Designing a minibinder for an Enterococcus SseB domain protein

The surface this binder covers is made of loops, short stretches of strand and helical edges, where acidic side chains lie among aliphatic and aromatic ones. It belongs to an SseB protein N-terminal domain-containing protein from Enterococcus.

Target sequence: MDFQEIKKELTENNPHSFLETVFENEQDENSPIIFSHTLEEQFEQAIQYLASDDTISLDDLSNWKESGFLVVAQTIDGDYIAGTNEQTFVIPVSLYKADIESYQLKLPDFFIAYTNKTIISSILPKEP

Starting binder: SRELEEAKERVEELFSIFREYLKGVKHAEIYLQPLDIFEKSMREAESKERAIEVLEKVMKFIEKHRDALGEGGDEVIEELEKIVKELQ

Here is the predicted structure of the unmutated complex.
Amino acid sequence: MDFQEIKKELTENNPHSFLETVFENEQDENSPIIFSHTLEEQFEQAIQYLASDDTISLDDLSNWKESGFLVVAQTIDGDYIAGTNEQTFVIPVSLYKADIESYQLKLPDFFIAYTNKTIISSILPKEP
Amino acid sequence: SRELEEAKERVEELFSIFREYLKGVKHAEIYLQPLDIFEKSMREAESKERAIEVLEKVMKFIEKHRDALGEGGDEVIEELEKIVKELQ
Repeated sequence: MDFQEIKKELTENNPHSFLETVFENEQDENSPIIFSHTLEEQFEQAIQYLASDDTISLDDLSNWKESGFLVVAQTIDGDYIAGTNEQTFVIPVSLYKADIESYQLKLPDFFIAYTNKTIISSILPKEP
Repeated sequence: SRELEEAKERVEELFSIFREYLKGVKHAEIYLQPLDIFEKSMREAESKERAIEVLEKVMKFIEKHRDALGEGGDEVIEELEKIVKELQ
């Protein structure tokens, strides 16, 4: 998948528009990153059922949604990639807040950086 | 490699046992979905290094949710540690 081309095709640079544009392009079946429209319900359910003082809360999610938060992908290891209007988050499947990785990159720029191997992450698959 | 294929078979058996244990855990389905993902990733691993990476993620997930998963989770971690040692 060519994320530079996806970035050029965007009419708006927000998570929803990014995800819609991704699905207008041919998917790479060998990618360790699996994009999906249907991760939000799964993510909310996980927040509720895995809840502890150390994990993401429904209040955290509500606050993020005010900034355009959307979970756009899940890795082959089950970890989540989400964006807001300004940031990208890599969220471990455990939902532990201390392990969330934040990047000051909008989703298109994050994925460009990931495919160029300039992202340092302890969560993401090592080979893009 | 032979060690990698043996590890995959042991993980498959271990996860089958753990799924039966999870039937008694509250909200079992939320643990079963990550477990399905981990099993697929382990099956598709093409190197010992990748397999070890997957197994360490499984152990970390179970450890982070130890209170909910109980002694069955501790037993799975113990067996996974043995498998990781054999891959190293």

The 88-residue binder faces the target mainly with its second and third helices. All structures and binding effects here, however believable, are computed and have not been measured. Each trial makes replacements in the baseline, the best design so far.

What does S41E+H65L do, changing the binder's second and third helices together? It is predicted to weaken binding greatly. Ser41 and His65 hydrogen-bond to the target backbone at Ile76 and Ser94 respectively, and the variant has no reliable placement. Leucine cannot make such a bond, and glutamate brings negative charge near the target's Asp77, but either could be responsible.

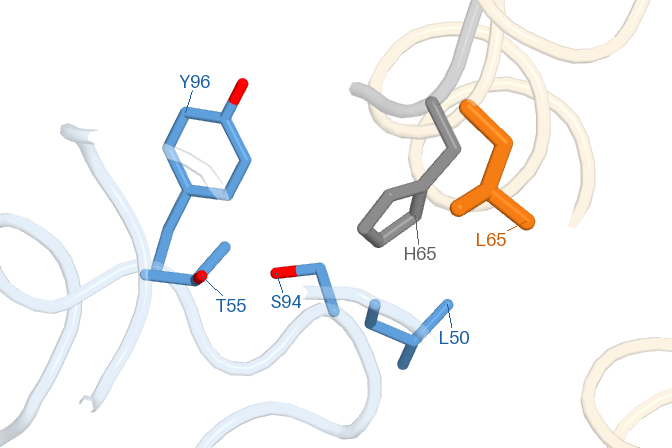
H65L overlaid on the baseline pose near target Leu50, Ser94 and Tyr96, with the old side chain gray, the new one orange and target residues blue. Here and below, any dashes link polar atoms that lie close in one sampled model; some don't hold up in repeat predictions, and the text doesn't count them.

How does R50D, a charge reversal in the third helix, fare? The variant is a far poorer predicted binder. Arg50 forms a salt bridge with the target's Asp77. Aspartate probably turns that attraction into repulsion, and no convincing complex emerges.

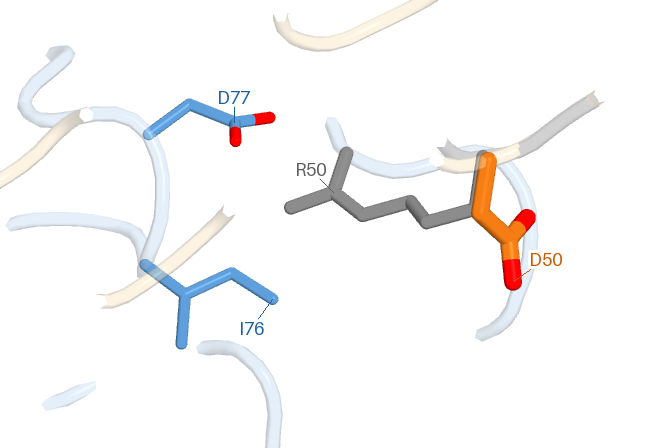
R50D overlaid on the baseline pose beside target Ile76 and Asp77.

What about V54P, one turn further along? It ranks far lower, with an uncertain binding position. Val54 only grazes the target's Asp77, so the likelier cause is proline distorting the helix that presents Arg50 and Lys57 to that aspartate.

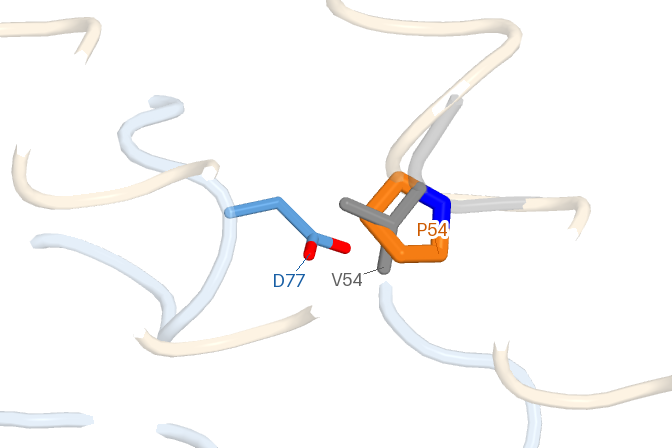
V54P overlaid on the baseline pose near target Asp77.

What follows from E53Y+K64L, which removes opposite charges from the third helix? The modelled interaction gets much weaker. Glu53 sits unfavorably near the target's Asp77, while Lys64 lies against Ser94 and Tyr96 and pairs with Asp99. The bulky substitutes may fit badly, but without a dependable structure neither can be singled out.

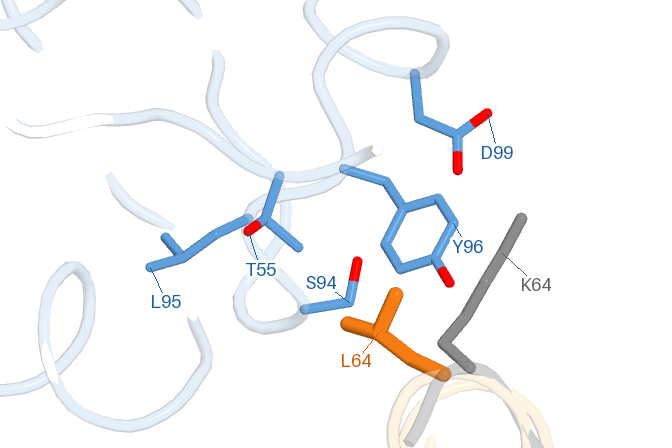
K64L overlaid on the baseline pose near target Ser94, Tyr96 and Asp99.

How do neighboring replacements, K64A+H65L, compare? Predicted binding is about unchanged. Ala64 keeps contact with the target's Ser94 and Tyr96 but gives up the Asp99 salt bridge, and Leu65 still touches Leu50 but loses the bond to Ser94. The baseline stays. Since Leu65 is tolerated here, S41E becomes the stronger suspect in the first trial.

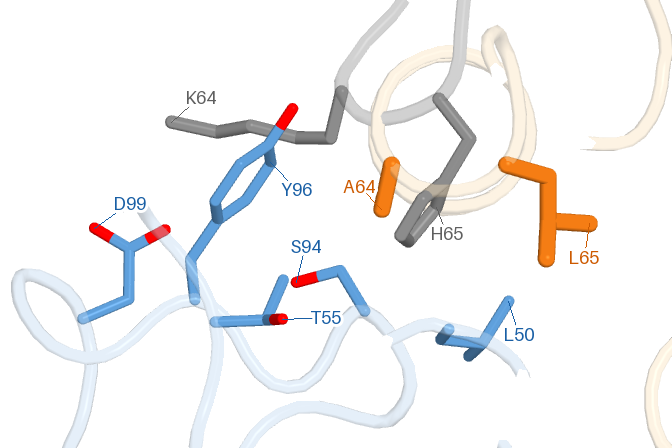
K64A+H65L with target Leu50, Ser94, Tyr96 and Asp99.

Does E49D, shortening an acid in the third helix, matter? The design ranks about level and is set aside. Neither side chain makes lasting contact with the target, and the charge is conserved.

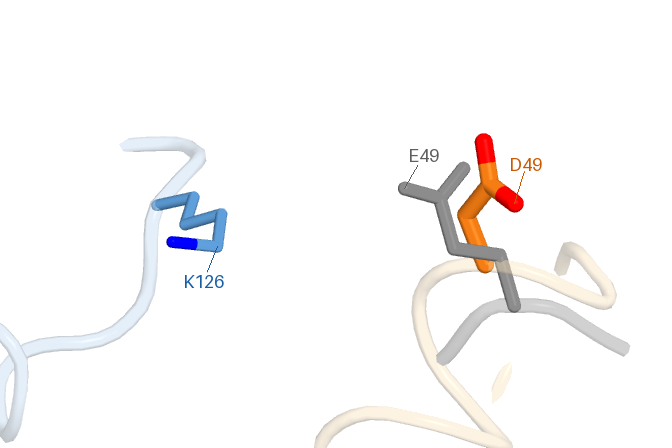
E49D with target Lys126.

What does K64A do alone? It is expected to enhance affinity and joins the baseline. Alanine still rests on the target's Ser94 and Tyr96, though the Asp99 salt bridge goes and the backbone bond to Tyr96 is absent from this model. Elsewhere, binder Phe38 reaches Val93, Ser41 bonds to Asp77, and His65 bonds to the Leu50 backbone. The small side chain may let the helices settle better, a benefit that H65L apparently cancelled earlier.

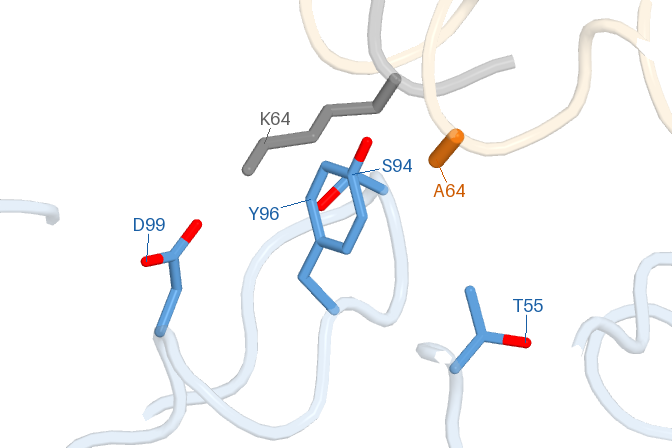
K64A with target Ser94, Tyr96 and Asp99.

What happens when E44L+H65L adds leucine to both helices? This pair is predicted to weaken binding. Position 44 stays clear of the target, while Leu65 forfeits histidine's bonds to the Leu50 and Ser94 backbone. Binder Ile30 and Tyr31 also lose touch with Leu50. That again points to position 65, although E44L is not tested alone.

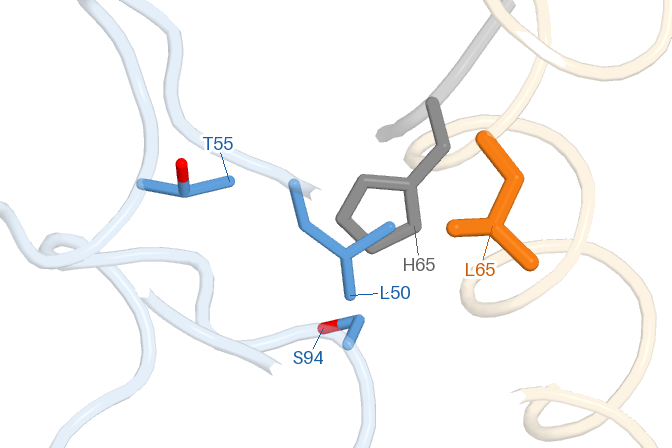
H65L with target Leu50, Thr55 and Ser94.

How does I37E, in the middle of the second helix, turn out? Expected affinity falls sharply, and the binder finds no trustworthy orientation. Ile37 lies against the target's Asp77 and Gly78, so glutamate probably both spoils a nonpolar fit and confronts a like charge.

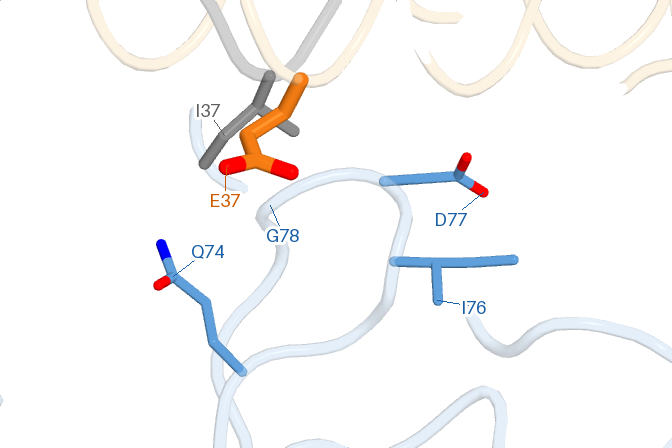
I37E with target Ile76, Asp77 and Gly78.

What comes of R50H+K60H, exchanging long basic side chains for histidine? The variant ranks far lower and cannot be placed with confidence. Arg50 pairs with the target's Asp77, and Lys60 now pairs with Asp99 while touching Tyr96. Histidine, shorter and mostly neutral, is unlikely to sustain those salt bridges, though each replacement's share is unknown.

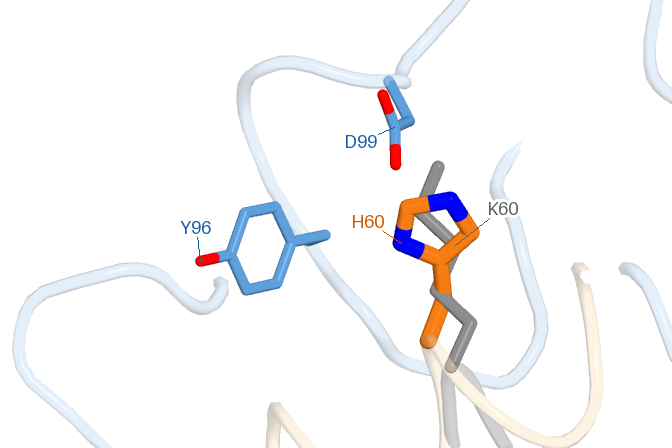
K60H with target Tyr96 and Asp99.

What is the effect of H27Y+M42I, in a loop and the second helix? It gives a better predicted binder, and both replacements carry forward. Tyr27 leans on the target's Tyr49 as histidine did, position 42 has no persistent target contact, and binder Phe61 loses contact with Val93. The contacts leave this gain unexplained.

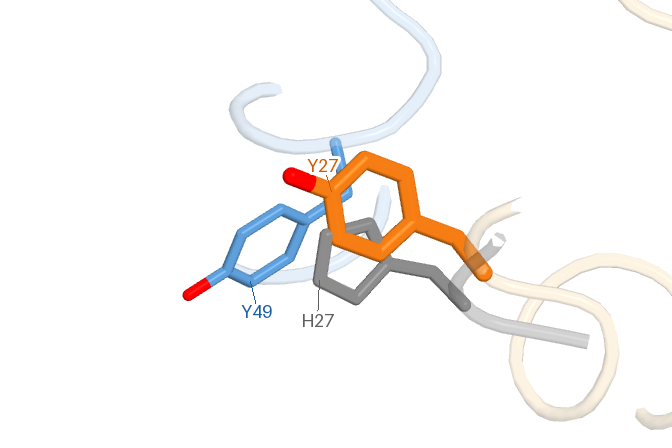
H27Y with target Tyr49.

How does E63Q+A64S, late in the third helix, perform? It is expected to reduce affinity. Gln63 loses a faint contact with the target's Tyr96. Ser64 still touches Tyr96 but lacks the Ser94 contact and the backbone bond to Tyr96 that Ala64 shows in this baseline. Binder His65 also loses its bond to Leu50, suggesting that a polar group at 64 may unsettle this corner.

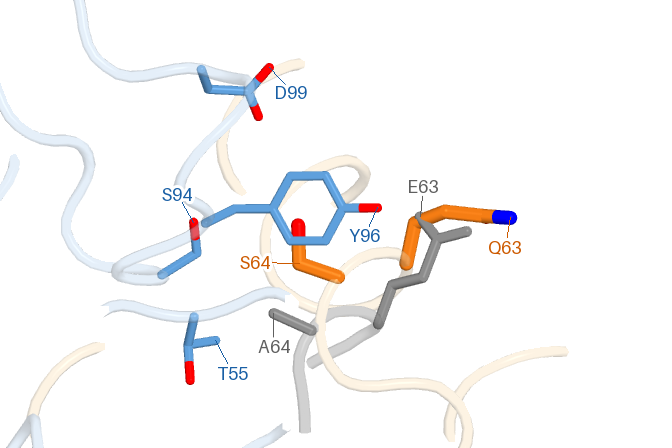
E63Q+A64S with target Ser94, Tyr96 and Asp99.

What about an aromatic ring there, with A64Y? The modelled interaction becomes far weaker. Tyrosine touches the target's Ser94 and Tyr96 and adds a hydrogen bond to Asp99, yet the backbone bond to Tyr96 and His65's bond to Leu50 disappear. Its bulk probably displaces the helix, costing more than the new bond returns.

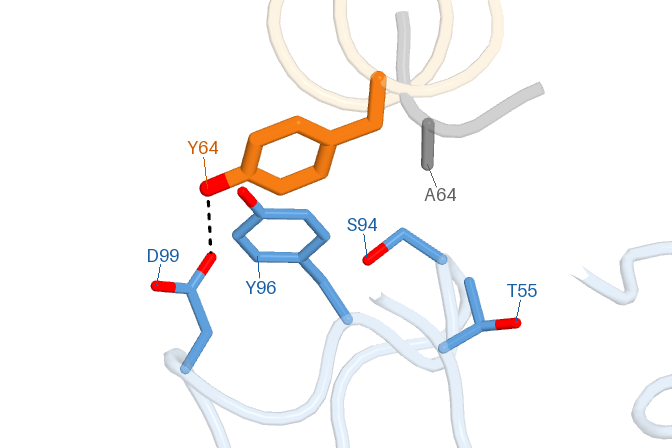
A64Y with target Ser94, Tyr96 and Asp99.

Where does F61P, in the same helix, rank? It comes out far lower, with no settled binding arrangement. Phe61 only brushes the target's Val93 and Ser94 in this baseline, so a disrupted helix and lost packing within the binder are plausible causes.

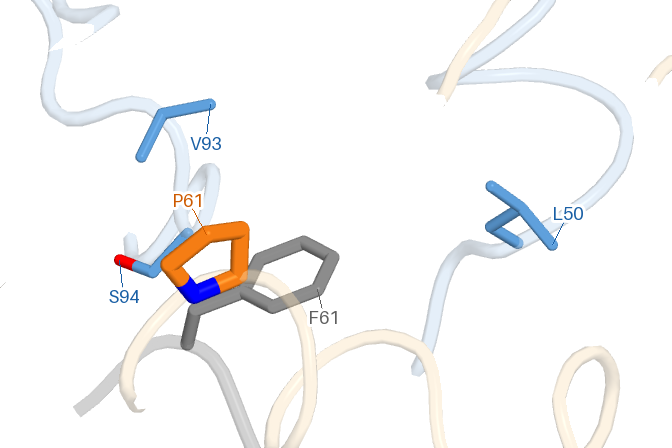
F61P with target Leu50, Val93 and Ser94.

What does V54I+A64L do by enlarging nonpolar side chains? It is predicted to weaken binding severely. Val54 scarcely meets the target's Asp77, whereas Ala64 sits against Ser94 and Tyr96. Crowding at 64 would agree with the tyrosine result, but the variant's placement is unreliable and Ile54 may contribute.

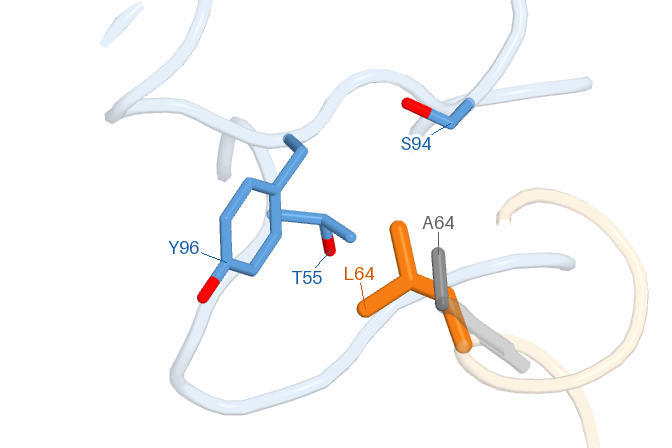
A64L with target Thr55, Ser94 and Tyr96.

How does E63Q fare by itself? Expected affinity hardly moves, and the baseline stands. Glutamine skims the target's Tyr96 just as glutamate does. This implicates A64S in the earlier paired loss.

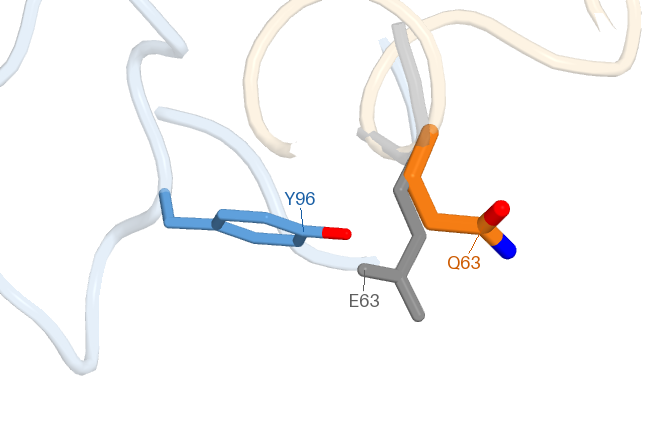
E63Q with target Tyr96.

What does P34K do in the second helix? It is predicted to strengthen binding and is kept. Lysine preserves proline's contact with the target's Val93 and adds a hydrogen bond to Tyr80. Its long chain offers nonpolar packing with a polar tip, and removing proline may also steady the helix.

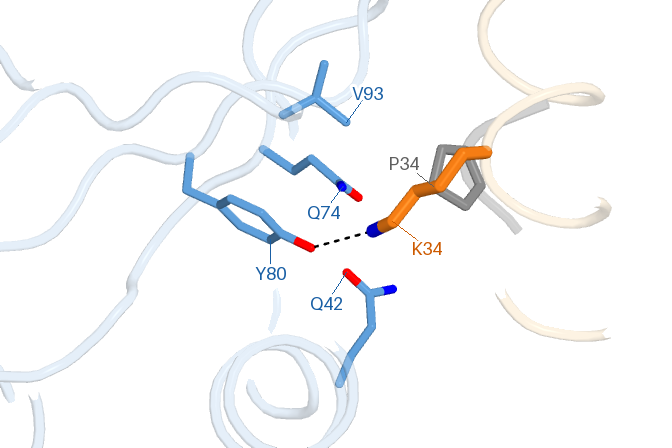
P34K with target Gln74, Tyr80 and Val93.

Does removing a hydroxyl with Y31F make a difference? The variant ranks about the same and is not adopted. Either ring rests on the target's Leu50, so the hydroxyl seems dispensable. Binder Phe61 exchanges a contact with Leu50 for one with Val93.

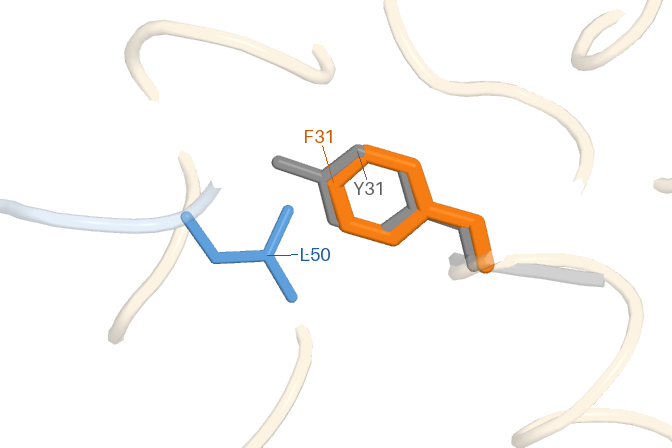
Y31F with target Leu50.

What results from Y27H+E53M, which restores the loop histidine and changes the third helix? The modelled interaction gets stronger, and both are retained. His27 keeps the contact with the target's Tyr49. Met53 removes a negative charge near Asp77 and packs against Ile123, while binder Phe61 regains Val93. Flexible methionine plausibly drives the gain and may fit where tyrosine did not, though neither is tested alone.

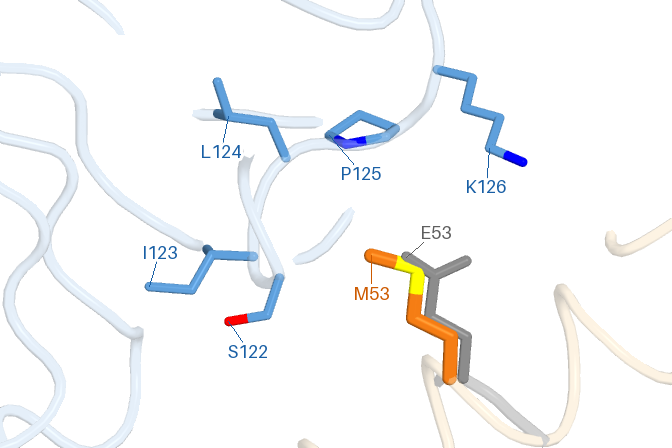
E53M with target Ser122, Ile123, Leu124 and Pro125.

This design is the best overall, differing from the start by P34K+M42I+E53M+K64A. It ranks far higher than the starting binder, and its interface is predicted with confidence.

Final binder: SRELEEAKERVEELFSIFREYLKGVKHAEIYLQKLDIFEKSIREAESKERAIMVLEKVMKFIEAHRDALGEGGDEVIEELEKIVKELQ

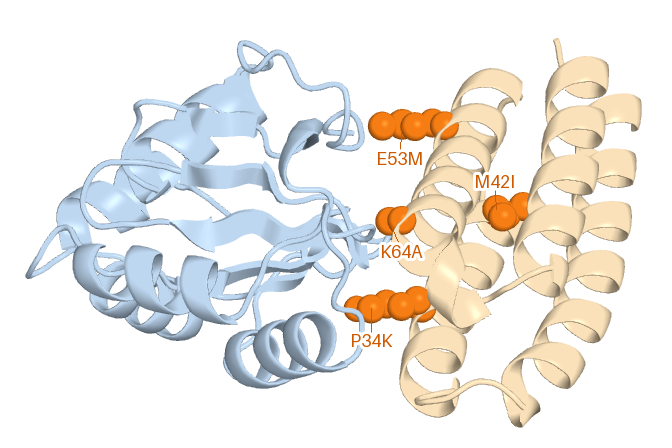
The final complex, with the target pale blue, the binder pale orange and side chains that differ from the start as orange spheres.

The predictions favor a binder that meets the target's acids with long basic side chains: Arg50 at Asp77, Lys57 at Asp77 and Asp79, and Lys60 at Asp99. Around Asp77 they also favor small, polar Ser41, nonpolar Ile37 and, less certainly, Met53 reaching Ile123. The target's Tyr49, Leu50 and Val93 are covered by binder His27, Ile30, Tyr31, Phe38 and Phe61, with phenylalanine equally acceptable at 31. Lys34 combines packing on Val93 with a bond to Tyr80.

Against the target's Ser94 and Tyr96, the models prefer small, nonpolar Ala64, followed by His65 to bond with the target backbone. They disfavor added acids near Asp77, proline within the third helix, serine or bulky side chains at 64, and leucine at 65.